The target is a glycoside hydrolase family 95-like protein from Bacteroidota, possibly just one domain of it. Its site is a patch of strands and loops mixing hydrophobic and charged side chains, and the binder is a 118-residue nanobody.

Target sequence: MLLQSNGKDAVIRFLPALPSAEQWSKGKVTGMRARNGFTVDFEWDRGTLKKAQLKAGIDGICQLVLPLGMIILDENGKHLEIQYINNGVVKFNTFKGKLYQLVSRV

Starting nanobody: QVQLVESGGGLVQAGGSLRLSCAASRSSLSNYLIGWYRQAPGKQRELVADIYSSGSAPYADSVKGRFTIARDNAKNTAYLQMNSLKPEDTAVYYCNALLQDDVDDVLWGQGTQVTVSS

Computed backbone of the complex, before any changes:
Amino acid sequence: MLLQSNGKDAVIRFLPALPSAEQWSKGKVTGMRARNGFTVDFEWDRGTLKKAQLKAGIDGICQLVLPLGMIILDENGKHLEIQYINNGVVKFNTFKGKLYQLVSRV
Amino acid sequence: QVQLVESGGGLVQAGGSLRLSCAASRSSLSNYLIGWYRQAPGKQRELVADIYSSGSAPYADSVKGRFTIARDNAKNTAYLQMNSLKPEDTAVYYCNALLQDDVDDVLWGQGTQVTVSS
């Protein structure tokens, strides 16, 4: 399982069960669907998330586990002010048709 | 060019406390993401804590409950309060600020040494 969003509050979780074998140590997926109308592309290397893009299919709220040291950018490349809830979960407003990028902060 | 200047490092016994300061020259840091990183000898640099302009502040698990990041926009300064220090907290600590309008324009300080003796 590379992407999970079927838990409480539809929290998006990246790489919840990534195999530890070396052929799975890096990869890229596109067009994955998450609950609440998100389409998700992401990449990982050395077993950790490197970047992701979310496209919102509806107006609403996105909740996801944001690894420490990553930030969320809007379509203009500006970092989004987000609210940490608990256990690494963040939430932010999303708007239909807009793109959001998860990137390393440095 | 804007510079970040760290201060407050030093030598401290295990169980002790230090407060690091990060001051910006010539630019307001309000509405910017400010963070503290550390690098121990022979190790990769790691993020210790961030603070958003909203006050939301995630921490590394290794420091959660012991360290507190804060900002004082009136003084254009961010702080890292480090309590219950352990020898494994020994590192050079760096302040970092990410500008809202240009995520490639990242400011770094020169670092301040923290040494925790047993």

Numbering runs sequentially along each chain, without an antibody scheme. All structures and outcomes are computed rather than measured, reflecting how a prediction model rates each variant's interface. Each design is compared with its parent, the best design so far.

## Position 33

The binder's Leu33, in CDR1, rests against the target's Arg105. What does the more flexible side chain of L33M do?

It underperforms in silico. Met33 also reaches target Ile71 and His79, but binder Leu98 leaves His79 and binder Ser56 loses a hydrogen bond, so the extra reach may unsettle other contacts.

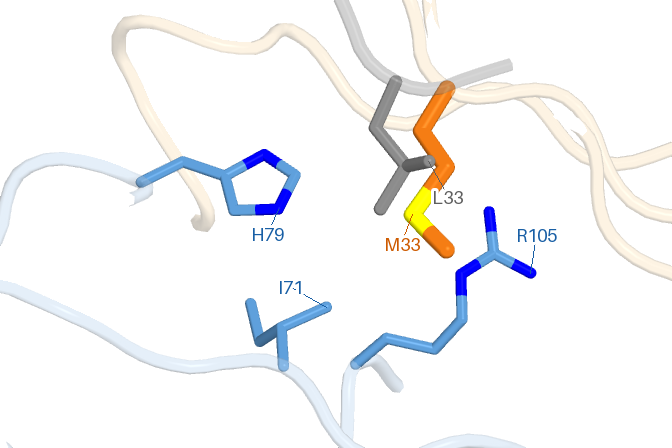
L33M, with the old side chain gray, the new one orange, and target Ile71, His79 and Arg105 blue. Dashes in these pictures mark polar contacts in a single prediction; only those that persist from model to model count as bonds in the text.

## Position 100

In CDR3, Gln100 lies against target His79. How does a positive charge, Q100R, fare?

This design outperforms the parent in silico, and Q100R is kept. Arg100 hydrogen-bonds to His79 through its backbone, and binder Leu33 gains a backbone bond to target Arg105. The loops may sit better, though the cause is uncertain.

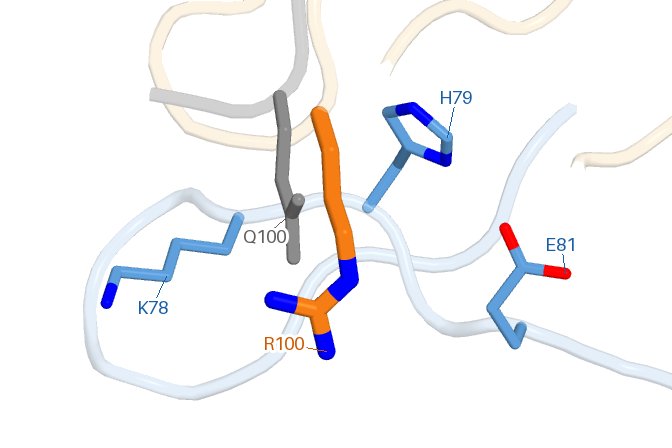
Q100R with target Lys78, His79 and Glu81.

## Position 100 again

What if R100G removes the side chain that now meets target His79?

The prediction holds level, and Arg100 stays. Gly100 hardly reaches His79, and binder Asp101 loses its salt bridge to target Lys78. Apparently neither arginine's charge nor its contacts are essential, which leaves its advantage over glutamine unexplained.

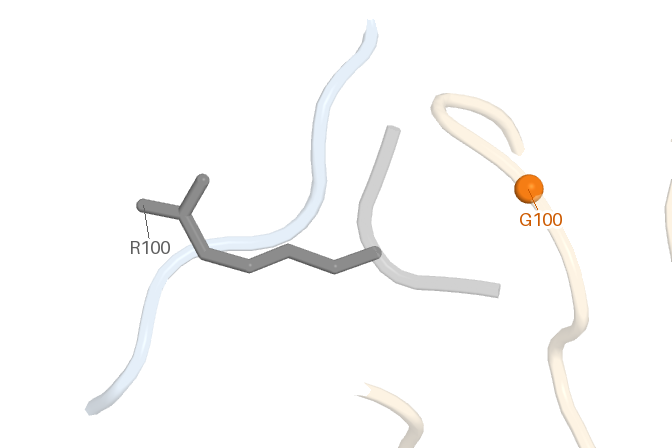
R100G, with the old binder laid onto the new pose and no target residue near enough to draw.

## Positions 34 and 52

The binder's Ile34 grazes target Arg105, while Tyr52 in CDR2 sits against target Glu81, Ile82 and Tyr84. What comes of two tryptophans, I34W and Y52W?

The pair underperforms in silico. Trp34 stays peripheral, Trp52 shifts to target Leu66, Ile71 and Ile82, and binder Ser53 and Ser54 lose hydrogen bonds to Glu81. The larger ring may displace CDR2, but either mutation could be responsible.

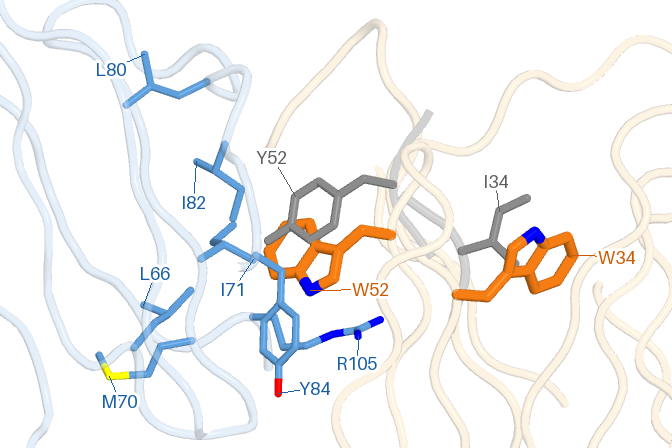
Y52W and I34W with target residues including Leu66, Ile71, Ile82, Tyr84 and Arg105.

## Positions 99 and 106

Binder Leu99 skims target His79, and binder Val106 skims the target's Arg105 and Val106. Do the acids of L99D and V106E suit these margins?

In silico, the design underperforms. Glu106 meets target Val106, but binder Leu98 loses His79. Adding charge to an already acidic CDR3 may disturb its shape.

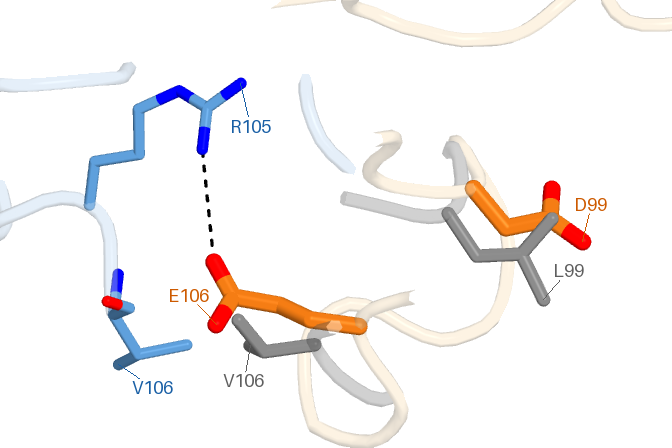
V106E and L99D with target Arg105 and Val106.

## Position 101

Binder Asp101 forms a salt bridge with target Lys78. Does lengthening it through D101E matter?

The computed result is much the same, so the parent stands. Glu101 keeps the bridge, probably because a flexible lysine accommodates either length.

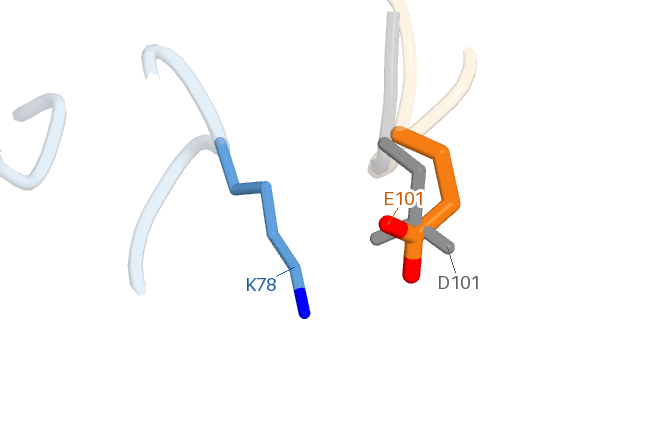
D101E with target Lys78.

## Position 58

Pro58 in CDR2 contacts target Leu68 and Tyr84. What happens when P58A removes its ring?

Alanine outperforms proline in silico and is carried forward. Ala58 keeps only Tyr84, while binder Asp50 now nestles against that tyrosine and hydrogen-bonds to it. The smaller residue plausibly allows this pairing.

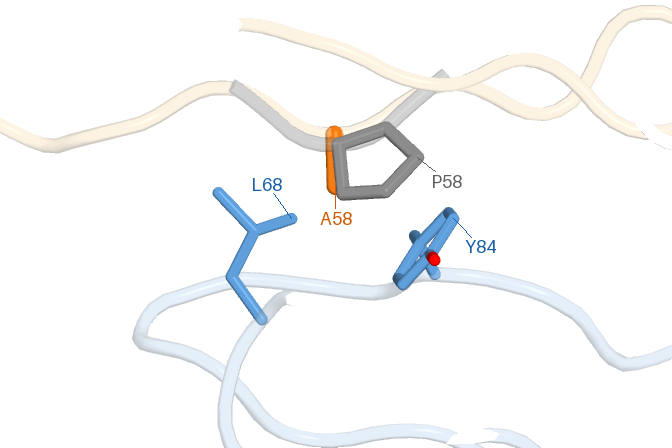
P58A with target Leu68 and Tyr84.

## Positions 50 and 99

Binder Asp50 holds target Tyr84 and forms a salt bridge with target Arg105, whereas binder Leu99 only brushes target His79. How do the rings of D50Y and L99H fare?

They underperform heavily in silico, and no reliable pose emerges. Replacing a compact acid with a bulky neutral ring is the likely cause, although His99 may contribute.

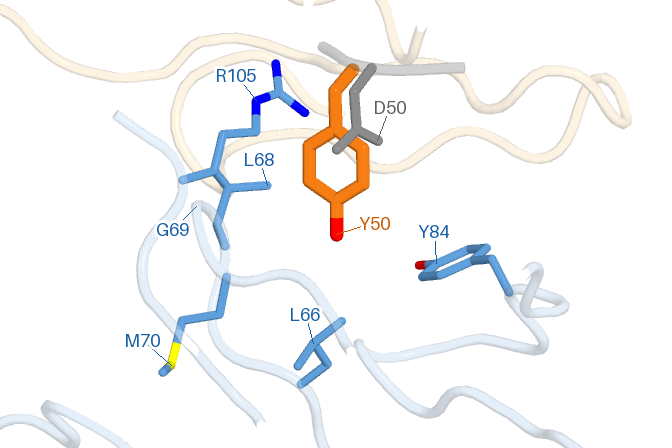
D50Y with target residues including Leu68, Tyr84 and Arg105.

## Position 52

Binder Tyr52 still covers target Glu81, Ile82 and Tyr84. What does a small acid, Y52D, do here?

It underperforms by a wide margin in silico, leaving the binder's placement uncertain. Aspartate gives up the ring's broad surface and may repel Glu81.

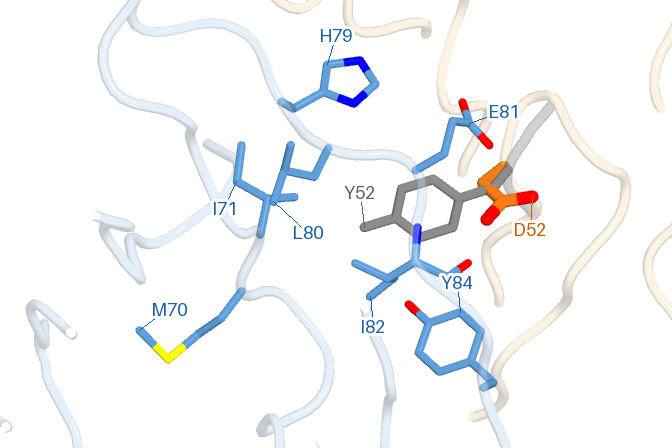
Y52D laid onto the earlier design's pose, with target residues including Glu81, Ile82 and Tyr84.

## Positions 52 and 56

Near Tyr52 and its patch, binder Ser56 hydrogen-bonds to the backbone of target Tyr84. What if both become nonpolar, through Y52M and S56L?

The design greatly underperforms in silico and has no dependable pose. Losing the ring, the serine hydroxyl or both could explain it.

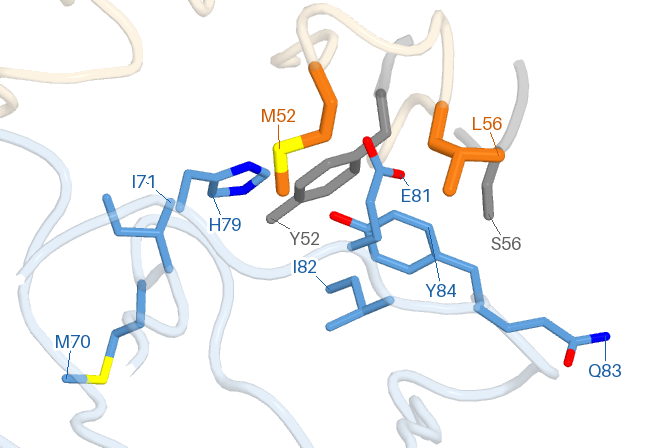
Y52M and S56L with target residues including Glu81, Ile82, Gln83 and Tyr84.

## Position 98

Binder Leu98 lies against target Ile71 and His79, with a backbone bond to the latter. How does the aromatic L98F compare?

Phenylalanine underperforms leucine in silico. It touches the same residues, but both it and binder Arg100 lose a backbone bond to His79, suggesting that its bulk nudges the loop.

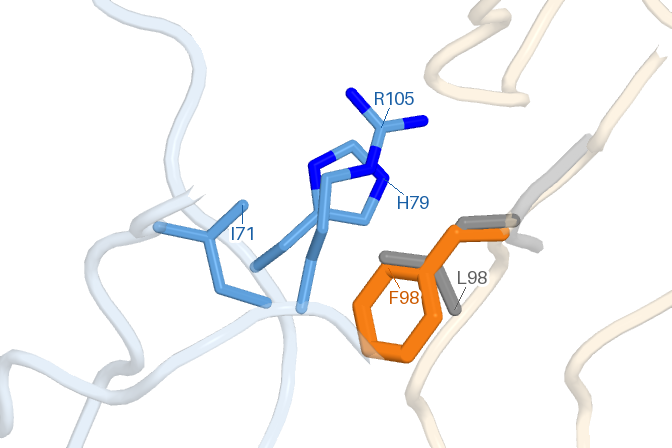
L98F with target Ile71, His79 and Arg105.

## Positions 105 and 106

Binder Asp105 has no lasting target contact, and binder Val106 meets the target's own Val106. What follows from D105N and V106E?

The design ties in silico and is set aside. Asn105 remains free and Glu106 gains a salt bridge to target Arg105, but binder Leu33 and Tyr37 lose hydrogen bonds to that arginine. Gain and loss may cancel.

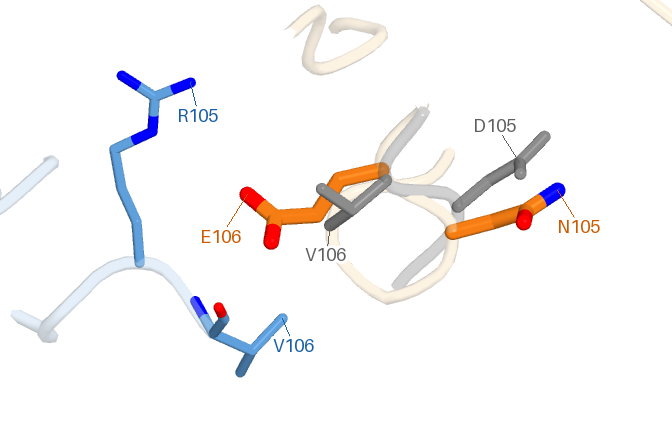
V106E and D105N with target Arg105 and Val106.

## Positions 101 and 103

Binder Asp101 pairs with target Lys78, and binder Val103 rests on target Leu73 and His79. What do D101V and V103S do together?

They outperform the parent in silico, and both are kept. Val101 takes over Leu73 and bonds backbone to backbone with target Gly77, while Ser103 disengages. Binder Asn31, Leu33 and Tyr52 gain contacts with His79 as binder Arg100 leaves it. CDR3 seems to resettle around a new hydrophobic anchor, though neither mutation is tested alone.

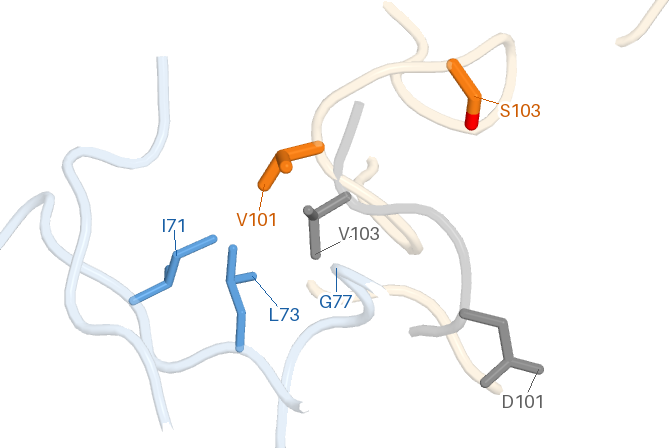
D101V and V103S, with the old binder laid onto the new pose, near target Ile71, Leu73 and Gly77.

## Positions 34 and 59

Binder Ile34 and Tyr59 lightly touch target Arg105 and Leu68, respectively. Does shrinking them with I34V and Y59S register?

The prediction scarcely moves, and the parent remains. Both contacts stay faint, so these side chains probably contribute little.

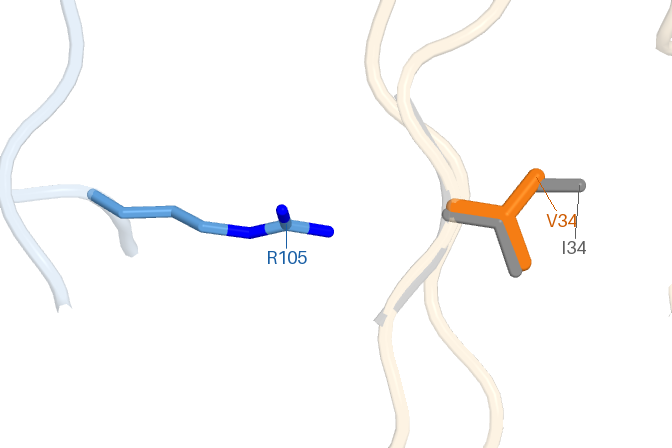
I34V with target Arg105.

## Position 57

Binder Ala57 just reaches target Tyr84. What does the much longer A57R bring?

It matches the parent in silico and is not adopted. Arg57 also only grazes Tyr84, perhaps pointing toward solvent.

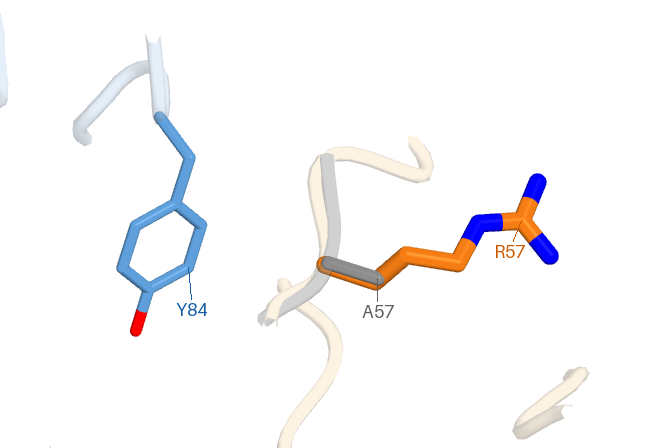
A57R with target Tyr84.

## Positions 56 and 99

Binder Ser56 bonds to target Tyr84's backbone, and binder Leu99 now leans on target Lys78 and pairs backbones with target His79. How do S56A and L99N fare?

In silico, they underperform severely. Ala56 touches Tyr84 without the hydrogen bond, Asn99 loses steady contact, and binder Asn31 and Leu33 lose their bonds to His79. Two attachment points may be weakening at once.

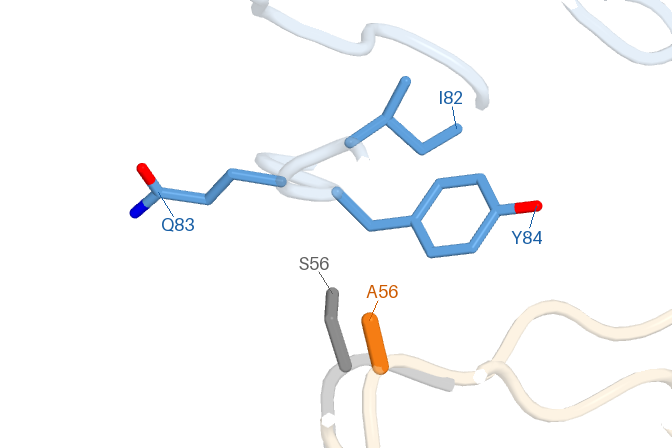
S56A with target Ile82, Gln83 and Tyr84.

## Position 99

What if only Leu99, beside target Lys78 and His79, changes, through L99S?

Serine underperforms in silico. It retains a backbone bond to His79 but leaves Lys78, and binder Asn31, Leu33 and Tyr52 lose contacts with His79. Leucine's bulk probably supports that network.

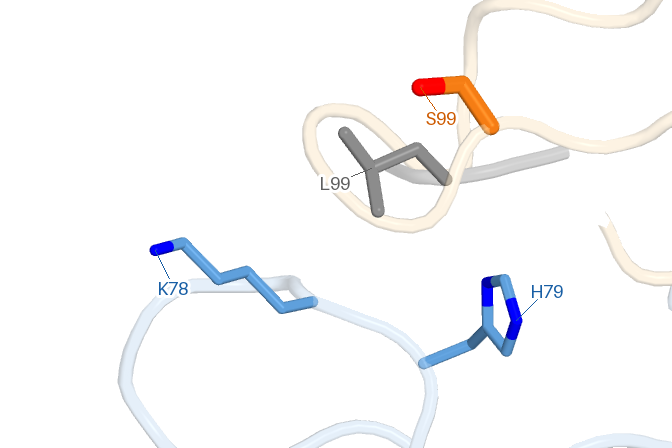
L99S with target Lys78 and His79.

## Positions 33 and 59

Binder Leu33 holds target His79 and Arg105 through packing and backbone bonds, while binder Tyr59 skims target Leu68. What do L33I and Y59D change?

The design draws level in silico, leaving the parent in place. Ile33 adds target Ile71 but drops the bond to His79, possibly an even trade, and Asp59 stays marginal.

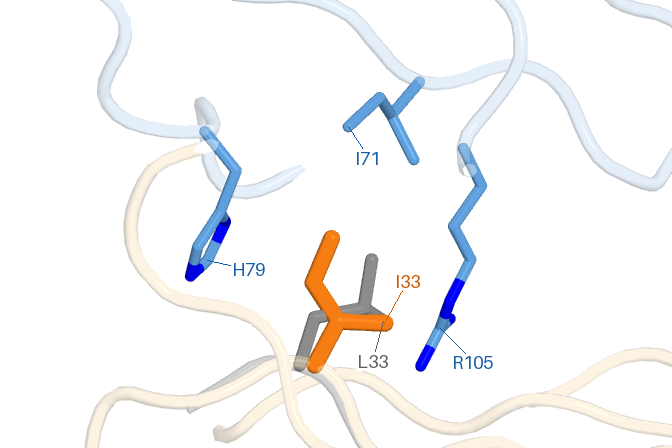
L33I with target Ile71, His79 and Arg105.

## What the target wants

The best design carries P58A, Q100R, D101V and V103S. It far outperforms the start in silico, with a confidently predicted interface.

Its sequence: QVQLVESGGGLVQAGGSLRLSCAASRSSLSNYLIGWYRQAPGKQRELVADIYSSGSAAYADSVKGRFTIARDNAKNTAYLQMNSLKPEDTAVYYCNALLRVDSDDVLWGQGTQVTVSS

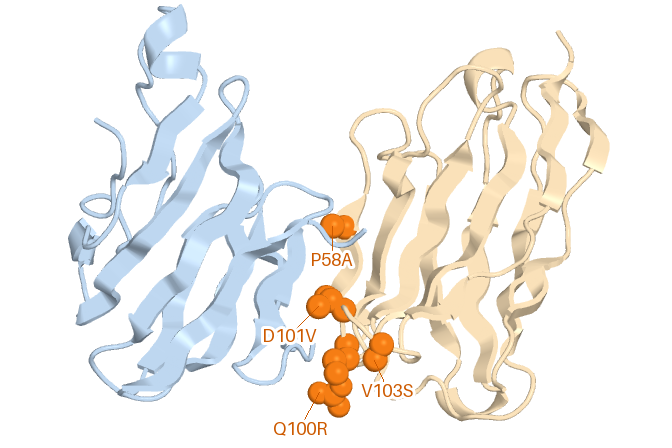
The final complex, with the target pale blue, the binder pale orange and the mutated side chains as orange spheres.

Around CDR2, the predictions favor a compact acid at 50 linking target Tyr84 and Arg105, tyrosine at 52 spanning target His79, Glu81, Ile82 and Tyr84, a serine hydroxyl at 56, and a small alanine at 58.

In CDR3, they favor leucines at 98 and 99 around target His79, and valine at 101 on target Leu73, accompanied by Ser103. Arginine or glycine at 100 fares better than glutamine. In CDR1, position 33 suits a branched hydrophobic side chain against target His79 and Arg105.

Binder positions 57 and 59 appear tolerant, and salt bridges at 101 or 106 seem optional. The predictions argue against methionine at 33, an aromatic ring at 98, a small polar residue at 99 and an acid at 52. Replacing Asp50 or Ser56 also looks costly, though that evidence comes only from paired mutations.